# Designing a minibinder against a STAS/SEC14 domain-containing protein

The target is a STAS/SEC14 domain-containing protein from Roseivirga pacifica.

Target sequence: MDFHVEVLSEVGVISGKVEGDLTLVVAREYLRQVNRAIRDSGVERIVSDLRSSSVKINKVELESLSKELVQLGTKKVCRRAIVLSGDVNVYKQWENFNLREGFHHLKLFVDKDQAMEWLVEH

Starting binder, the first baseline: GEEEVLKLLEEMAEKTDPGKVSVYPLFLDDDVLEFIAKKIVNGKIEEVIKDLREIIKWSEPSKKEIENIIKNLRKALKEVKKEEEEENQ

Folding the sequences together gives this model.
């Protein structure tokens, strides 16, 4: 399994990390695990550290995944921070697909500490 | 109407720190802009205002990014109005 999901109860944040190839299958399973952690913990603030991943998802697959967000258990009130180290184009597409589906609480960062500050301050 | 939405965006741009810089700037693509424009043309002004306030609050865009949204939304509104006129003929 190329990802890990952990509940950081002291700060009220779910911390996820994906390493290696980020395919549609991996992304879908990652989202399921994050959403399960949300249901089990009641925590609705998520940081996804994707700096060690390599995206293998095309635009058509990203659009399809965004339309599955509700079915996968994603709540529109959840705050989702994504931490990146490289090519942002795929994630800007993801951001726009999320906006189309009504998911407005998604933000991209290069700095994990800034992502954490954004999550806990709001 | 649509002038209320555009005035809101102009006011939010004016309140944004002019020195604010975004590493990953907020960009609304043509599909998102069309979606918003269709809501405006269909009279869902309060819903659009709520959505835009949320998007800007959470994305924290720069003044320039908001100004670009205004410019591109004006274009999207013009195109949506043209399409609806053609469909009603």
């Amino acid at each position: 399994m190329d990802f890990h999901v952990e509940v950081l109860s002291e700060v009220g944040v779910i911390s996820g990390k994906v390493e290696g190839d980020l395919t549609l299958v991996v992304a879908r399973e990652y989202l399921r695990q994050v959403n399960r952690a949300i249901r089990d913990s009641g925590v609705e603030r998520i940081v996804s550290d994707l700096r060690s991943s390599s995206v293998k998802i095309n635009k058509v697959e990203l659009e399809s995944l965004s339309k599955e967000l509700v079915q996968l258990g994603t709540k529109k009130v959840c705050r989702r921070a994504i931490v990146l180290s490289g090519d942002v184009n795929v994630y800007k597409q993801w951001e726009n697909f999320n906006l189309r589906e009504g998911f407005h609480h998604l933000k991209l960062f290069v700095d994990k500490d800034q992502a954490m500050e954004w999550l806990v301050e709001h | 109407g649509e002038e209320e939405v555009l005035k809101l965006l102009e006011e939010m741009a004016e309140k944004t720190d002019p020195g604010k810089v975004s590493v990953y700037p907020l960009f609304l693509d043509d599909d998102v802009l069309e979606f918003i424009a269709k809501k405006i043309v269909n009279g869902k002004i309060e819903e659009v205002i709520k959505d835009l306030r949320e998007i800007i609050k959470w994305s924290e865009p720069s003044k320039k990014e908001i100004e670009n949204i205004i410019k591109n939304l004006r274009k999207a509104l013009k195109e949506v109005k043209k399409e609806e006129e053609e469909e009603n003929q």

All structures and effects here come from computational prediction, and none has been measured.

## Round 1

Phe35, in the binder's second helix, grazes the target's Arg100. Is Phe35Leu predicted to be tolerated without loss of affinity?

Result: Yes, and predicted affinity even improves greatly, making this the new baseline. Leucine also only grazes Arg100, and binder Glu60 loses its hydrogen bond to target His122, so the contacts do not explain the gain.

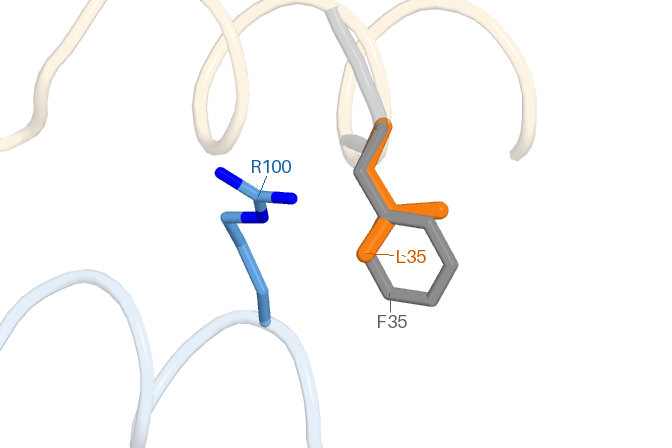
Phe35Leu beside target Arg100, with the old side chain gray, the new one orange and target residues blue. Only one of the repeated predictions is pictured each time, with dashes for its possible hydrogen bonds; the description keeps to bonds found in a majority of the models.

## Round 2

Asp51, in the binder's third helix, rests against target His104. How does Asp51Leu compare with the baseline in predicted affinity?

Result: It falls far short. Leucine still meets His104, but binder Ile55 no longer does. The greasy side chain may disturb the fit around this polar ring.

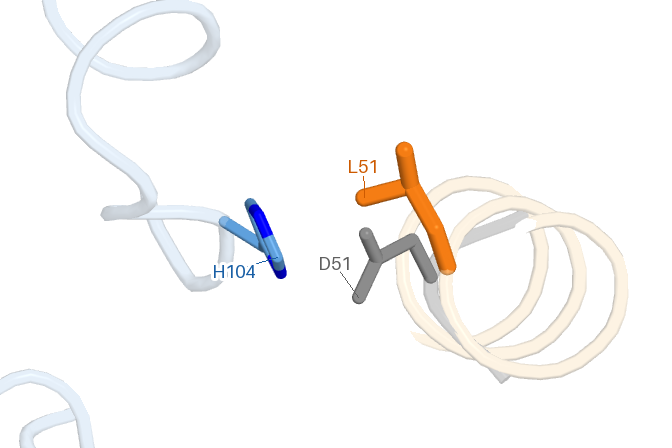
Asp51Leu beside target His104.

## Round 3

Binder Trp58, in the third helix, lies against target Arg79, His105 and Trp118, hydrogen-bonding to His105 and, through its backbone, to Trp118. Does Trp58Gln reduce the modelled hold on the target?

Result: Yes, the modelled hold is greatly reduced. Glutamine keeps contact with His105 and Trp118, but hydrogen-bonds to Arg79 instead of His105. It probably cannot replace the indole's broad, flat surface.

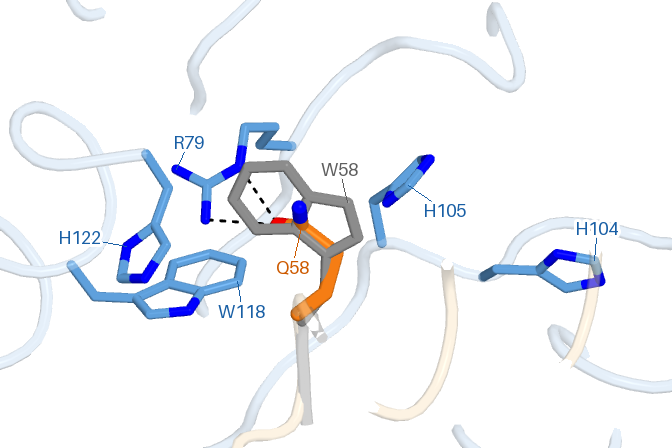
Trp58Gln among target Arg79, His105, Trp118 and His122.

## Round 4

Binder Glu54, also in the third helix, hydrogen-bonds to target His104. Is Glu54Arg positive, negative or null for predicted affinity?

Result: Most likely strongly negative. Arginine only brushes His104 and His105, and the hydrogen bond disappears. An acid may suit these histidines better than a positive charge does.

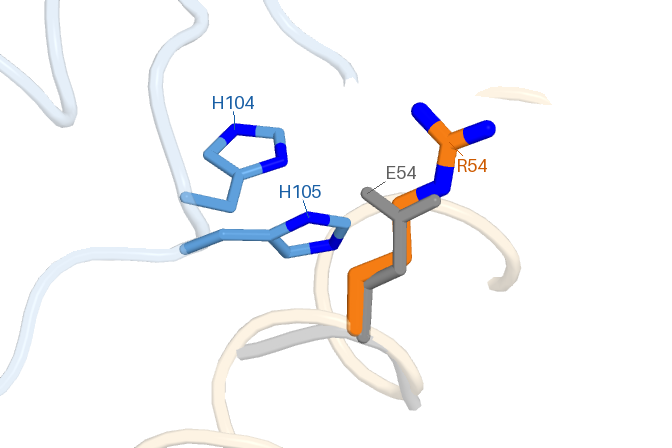
Glu54Arg beside target His104 and His105.

## Round 5

In the binder's loop, Tyr24 covers target Val88, Leu108, Phe109 and Val110. Phe27 and Asp29 make backbone hydrogen bonds to target Asn96, while Leu28 skims Asn96 and Leu99. Is Tyr24Val/Phe27Asp/Leu28Trp/Asp29His expected to enhance or reduce affinity?

Result: It is expected to reduce it sharply. The binder can no longer be placed reliably, and no single mutation can be blamed.

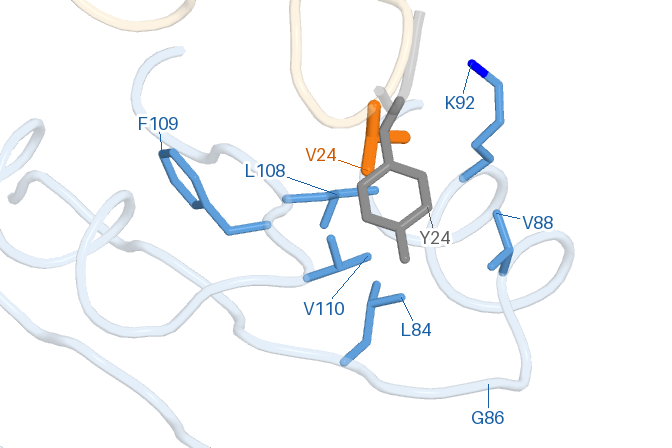
Tyr24Val with target Val88, Leu108, Phe109 and Val110.

## Round 6

Binder loop residue Leu26 just reaches target Lys92. What is the predicted consequence of Leu26Phe for target engagement?

Result: Probably no change, and the baseline stays. The new ring settles against target Glu95 and Leu99, and binder Phe27 gains contact with Lys92. Binder Ser59 loses its backbone hydrogen bond to target Lys107, perhaps cancelling those gains.

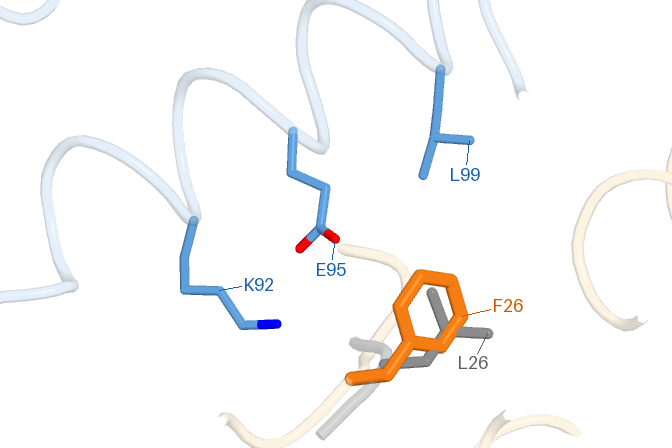
Leu26Phe with target Lys92, Glu95 and Leu99.

## Round 7

Binder loop residue Asp29 leans on target Asn96 and bonds to it through the backbone. Is Asp29Gln predicted to be tolerated without loss of affinity?

Result: No, much predicted affinity is lost. Glutamine keeps both interactions, while packing on target Arg100 passes from binder Asp31 to Leu35. The short aspartate may help position the start of the second helix, though the contacts leave this uncertain.

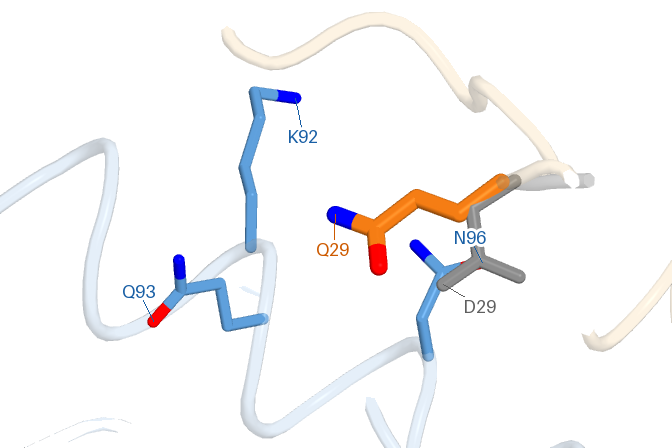
Asp29Gln with target Lys92, Gln93 and Asn96.

## Round 8

Binder Tyr24 sits on the target's hydrophobic patch of Val88, Leu108, Phe109 and Val110. How does Tyr24Lys compare with the baseline in predicted affinity?

Result: It falls far short, and no dependable binding arrangement emerges. Burying a charge against this nonpolar surface is probably costly.

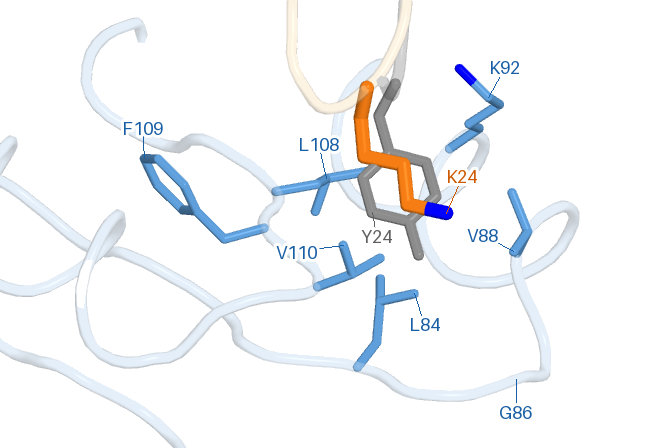
Tyr24Lys with target Val88, Leu108, Phe109 and Val110.

## Round 9

Glu60, in the loop after the binder's third helix, forms a salt bridge with target Lys107 but lies near the like-charged Glu121. Does Glu60Arg reduce the modelled hold?

Result: Yes, the modelled hold is much weaker. Arginine pairs with Glu121 and gives up Lys107. A positive charge near that lysine may cost more than the new bridge returns.

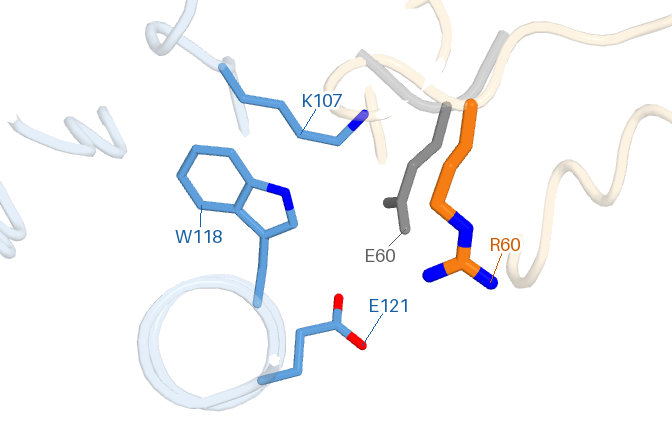
Glu60Arg with target Lys107, Trp118 and Glu121.

## Round 10

The baseline's Tyr24 spans target Val88, Leu108, Phe109 and Val110. Is Tyr24Val alone positive, negative or null for predicted affinity?

Result: Most likely positive, and it becomes the baseline. Valine packs only against Leu108, so the gain comes despite less contact. A compact hydrophobic residue may let the loop sit more comfortably. This also points to the other mutations as the trouble in round 5.

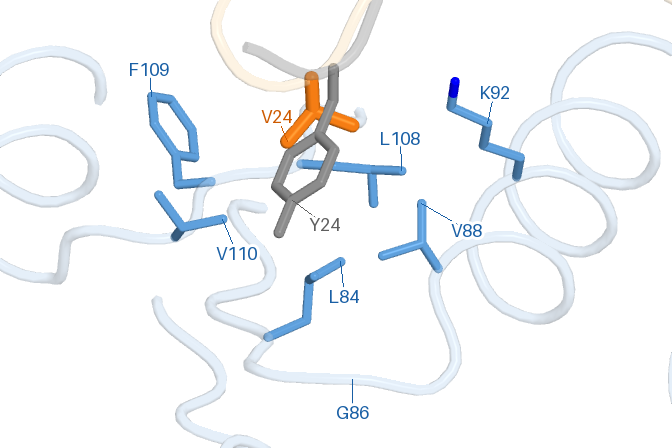
Tyr24Val with target Val88, Leu108, Phe109 and Val110.

## Round 11

Binder loop residue Pro25 lightly touches target Lys92. Is Pro25Lys expected to enhance or reduce affinity?

Result: It is expected to reduce it greatly, and the complex has no trustworthy geometry. Proline may stiffen the loop, whereas lysine would loosen it and bring a like charge toward Lys92.

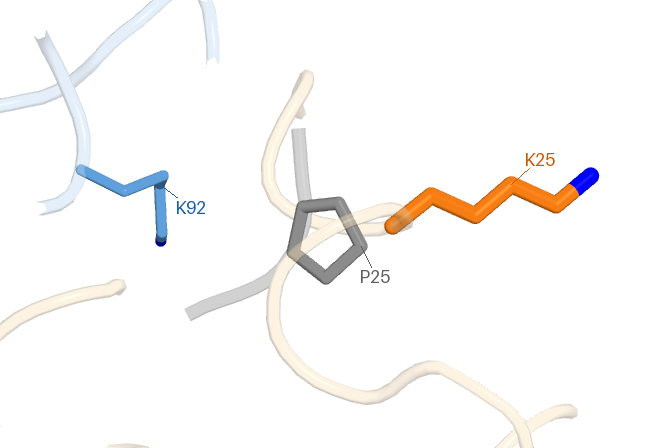
Pro25Lys beside target Lys92.

## Round 12

Binder Glu54 still hydrogen-bonds to target His104. What is the predicted consequence of Glu54Arg now that the baseline carries Val24?

Result: Probably much weaker engagement. This time arginine hydrogen-bonds to His104 and lies against both His104 and His105. A lost hydrogen bond therefore cannot explain both arginine results, leaving charge or length as the likelier cause.

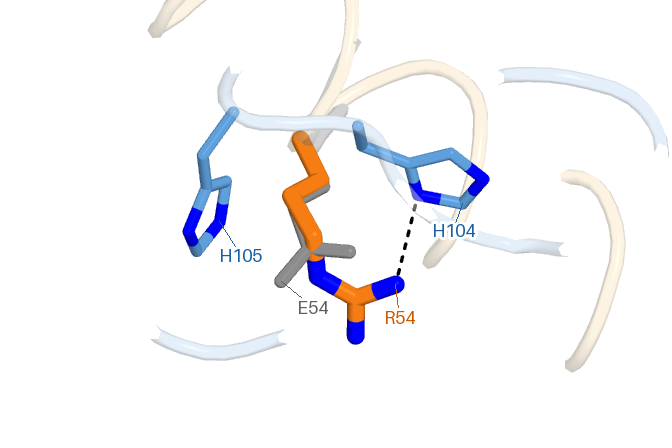
Glu54Arg beside target His104 and His105.

## Round 13

Binder Leu26 grazes target Glu95, Leu28 grazes Asn96 and Leu99, and Leu35 grazes Arg100, while Phe27's backbone bonds to Asn96. Is Leu26Val/Phe27Arg/Leu28Gln/Leu35Tyr predicted to be tolerated without loss of affinity?

Result: No, predicted affinity drops steeply, and the binder docks differently. Its Arg27 forms a salt bridge with Glu95 and bonds to the backbone of target Leu106. Its Tyr35 reaches target Ser85, Val88 and Val110, while Val26 and Gln28 make no lasting contact. The new interactions apparently cannot replace the original fit.

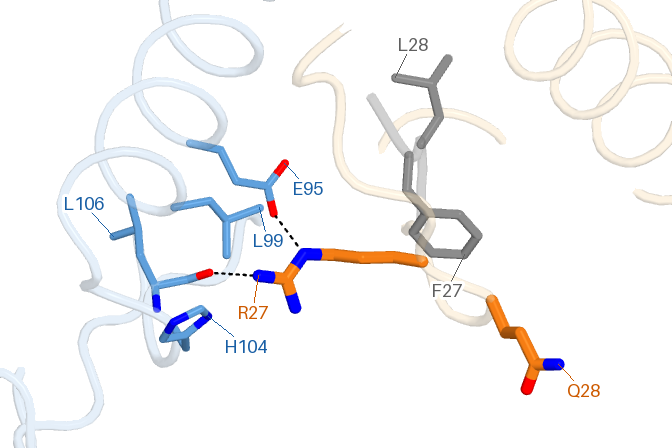
Phe27Arg/Leu28Gln in superimposed designs, with target Glu95, Leu99, His104 and Leu106.

## Round 14

Binder Leu26 and Leu28 skim target Glu95, Asn96 and Leu99 between them. Binder Asp29 holds Asn96, and Asp51 meets target His104. How does Leu26Val/Leu28Lys/Asp29Ala/Asp51Ile compare with the baseline in predicted affinity?

Result: It falls far short, with no reliable placement on the target. Both aspartates were sensitive when mutated singly, but the cause here cannot be isolated.

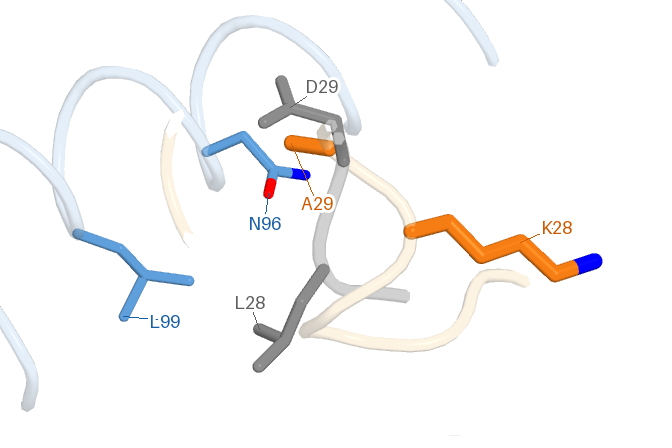
Leu28Lys/Asp29Ala in superimposed designs, with target Asn96 and Leu99.

## Round 15

In the binder's loop, Ser22 has no stable target contact and Val23 touches target Val110. In its second helix, Val32 meets target Asn96, Leu99 and Arg100, while Lys38 has no regular partner. Does Ser22Asn/Val23Ser/Val32Leu/Lys38Arg reduce the modelled hold?

Result: No, the modelled hold becomes firmer, and all four mutations enter the baseline. Asn22 hydrogen-bonds to target Lys107, Ser23 keeps Val110, Leu32 packs against Leu99 and Arg100, and Arg38 remains unpartnered. Binder Glu54 loses its hydrogen bond to target His104, Glu60 loses its bridge to Lys107, and binder Lys20 now lies near that like charge. The new hydrogen bond or the larger leucine may help, but neither is tested alone.

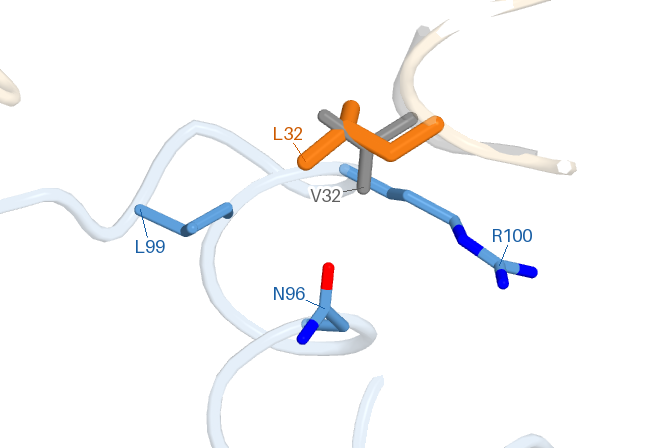
Val32Leu with target Asn96, Leu99 and Arg100.

## Round 16

Binder Val24 now rests on target Leu108 and Phe109, and Glu60 hydrogen-bonds to target His122. Lys7 and Lys57, in the binder's first and third helices, make no steady contact. Is Lys7Glu/Val24Tyr/Lys57Glu/Glu60Asp positive, negative or null for predicted affinity?

Result: Most likely negative. Tyr24 again extends to target Val88 and Val110, Glu57 brushes His122, Asp60 only grazes target Lys107, and Glu7 has no partner. The decline agrees with round 10's preference for valine, though other mutations may contribute.

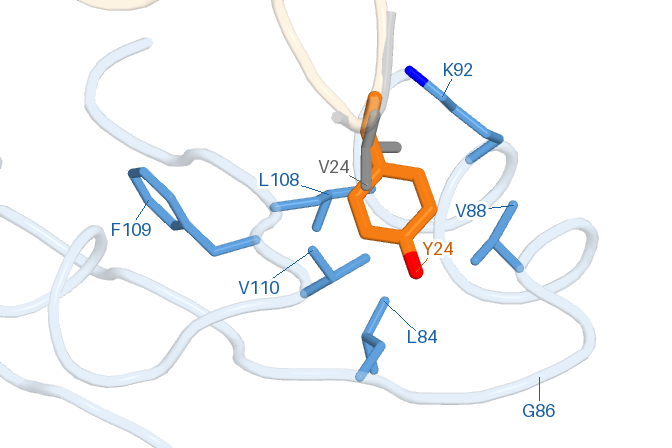
Val24Tyr with target Val88, Leu108, Phe109 and Val110.

## Round 17

Binder Val24 touches target Leu108 and Phe109, and Leu32 touches Leu99 and Arg100. Binder Trp58 engages target Arg79, His105, Trp118 and His122, while Ser59's backbone bonds to Lys107. Is Val24Phe/Leu32Val/Trp58Asn/Ser59Lys expected to enhance or reduce affinity?

Result: It is expected to reduce it, despite several new contacts. Phe24 spreads to target Leu84, Val88 and Val110, and Val32 regains Asn96. Asn58 hydrogen-bonds to Arg79 and His105, and Lys59 forms a salt bridge with target Glu95. Losing the tryptophan and enlarging position 24 are plausible costs, but cannot be separated.

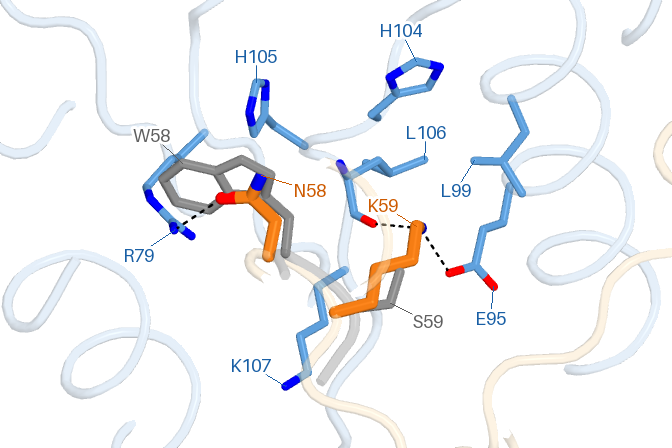
Trp58Asn/Ser59Lys with target Arg79, Glu95, His105 and Lys107.

## Round 18

Binder Glu54 now lies against target His104 and hydrogen-bonds to His105. What is the predicted consequence of Glu54Asp for target engagement?

Result: Probably no change, so the baseline keeps glutamate. Aspartate stays against His104 and moves the hydrogen bond there. Either acid seems to suit the histidine pair.

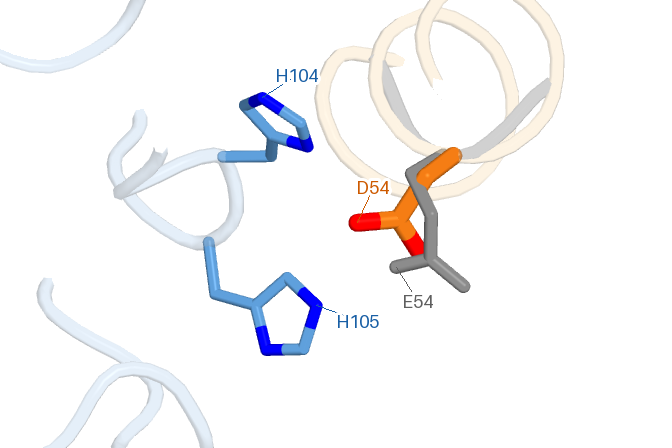
Glu54Asp beside target His104 and His105.

## Round 19

Binder Leu26 skims target Glu95, and Leu28 skims Asn96 and Leu99. In the binder's helices, Asp31 forms a salt bridge with target Arg100 and Asp51 meets His104. Is Leu26Phe/Leu28Tyr/Asp31Ser/Asp51Asn predicted to be tolerated without loss of affinity?

Result: No, predicted affinity falls sharply. Both new rings reach Leu99 and Asn51 keeps His104, but Ser31 hardly touches Arg100. Leu26Phe alone was neutral earlier, so the lost salt bridge, the neutralized position 51 or the bulkier position 28 is more suspect.

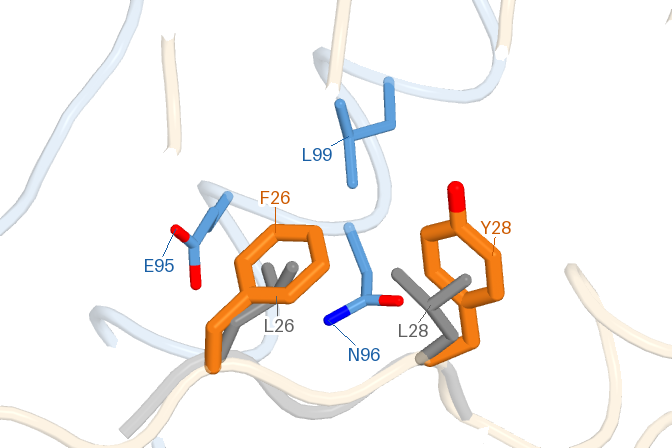
Leu26Phe/Leu28Tyr with target Glu95, Asn96 and Leu99.

## What the predictions favor

The best design comes from round 15 and carries Ser22Asn/Val23Ser/Tyr24Val/Val32Leu/Phe35Leu/Lys38Arg. It is predicted to bind far better than the starting binder, with a confidently modelled interface.

Final sequence: GEEEVLKLLEEMAEKTDPGKVNSVPLFLDDDLLELIARKIVNGKIEEVIKDLREIIKWSEPSKKEIENIIKNLRKALKEVKKEEEEENQ

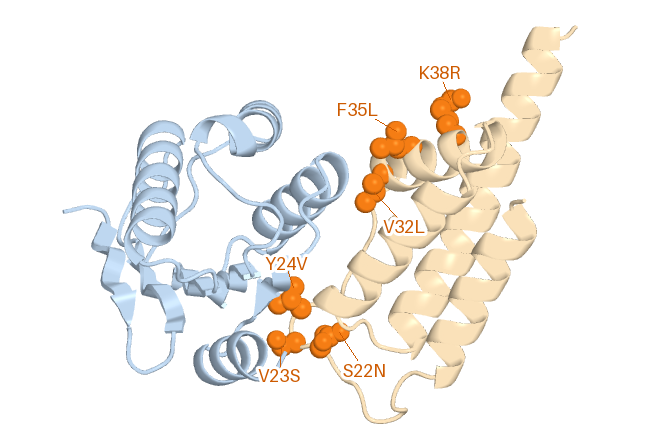
The final complex, with the target pale blue, the binder pale orange and side chains that differ from the start as orange spheres.

In the binder's loop, the predictions favor a compact hydrophobic residue at 24 against target Leu108 and Phe109, proline at 25, and aspartate at 29. The backbones of 27 and 29 anchor to target Asn96. Binder Asn22, bonded to target Lys107, and Leu32, against Leu99 and Arg100, have support only as part of a group. In the second helix, leucine is preferred to phenylalanine at 35, and Asp31 supplies a salt bridge to Arg100.

Around target His104 and His105, the predictions favor binder Asp51, either acid at 54 and the broad ring of Trp58, with Ile55 packing alongside. Ser59's backbone bond to target Lys107 and Glu60's bond to His122 complete this edge.

They disfavor lysine at binder positions 24 and 25, arginine at 54 and 60, leucine at 51, and glutamine at 29 or 58. Extra contacts alone are a poor guide, since bigger rings and new salt bridges repeatedly bring no predicted gain.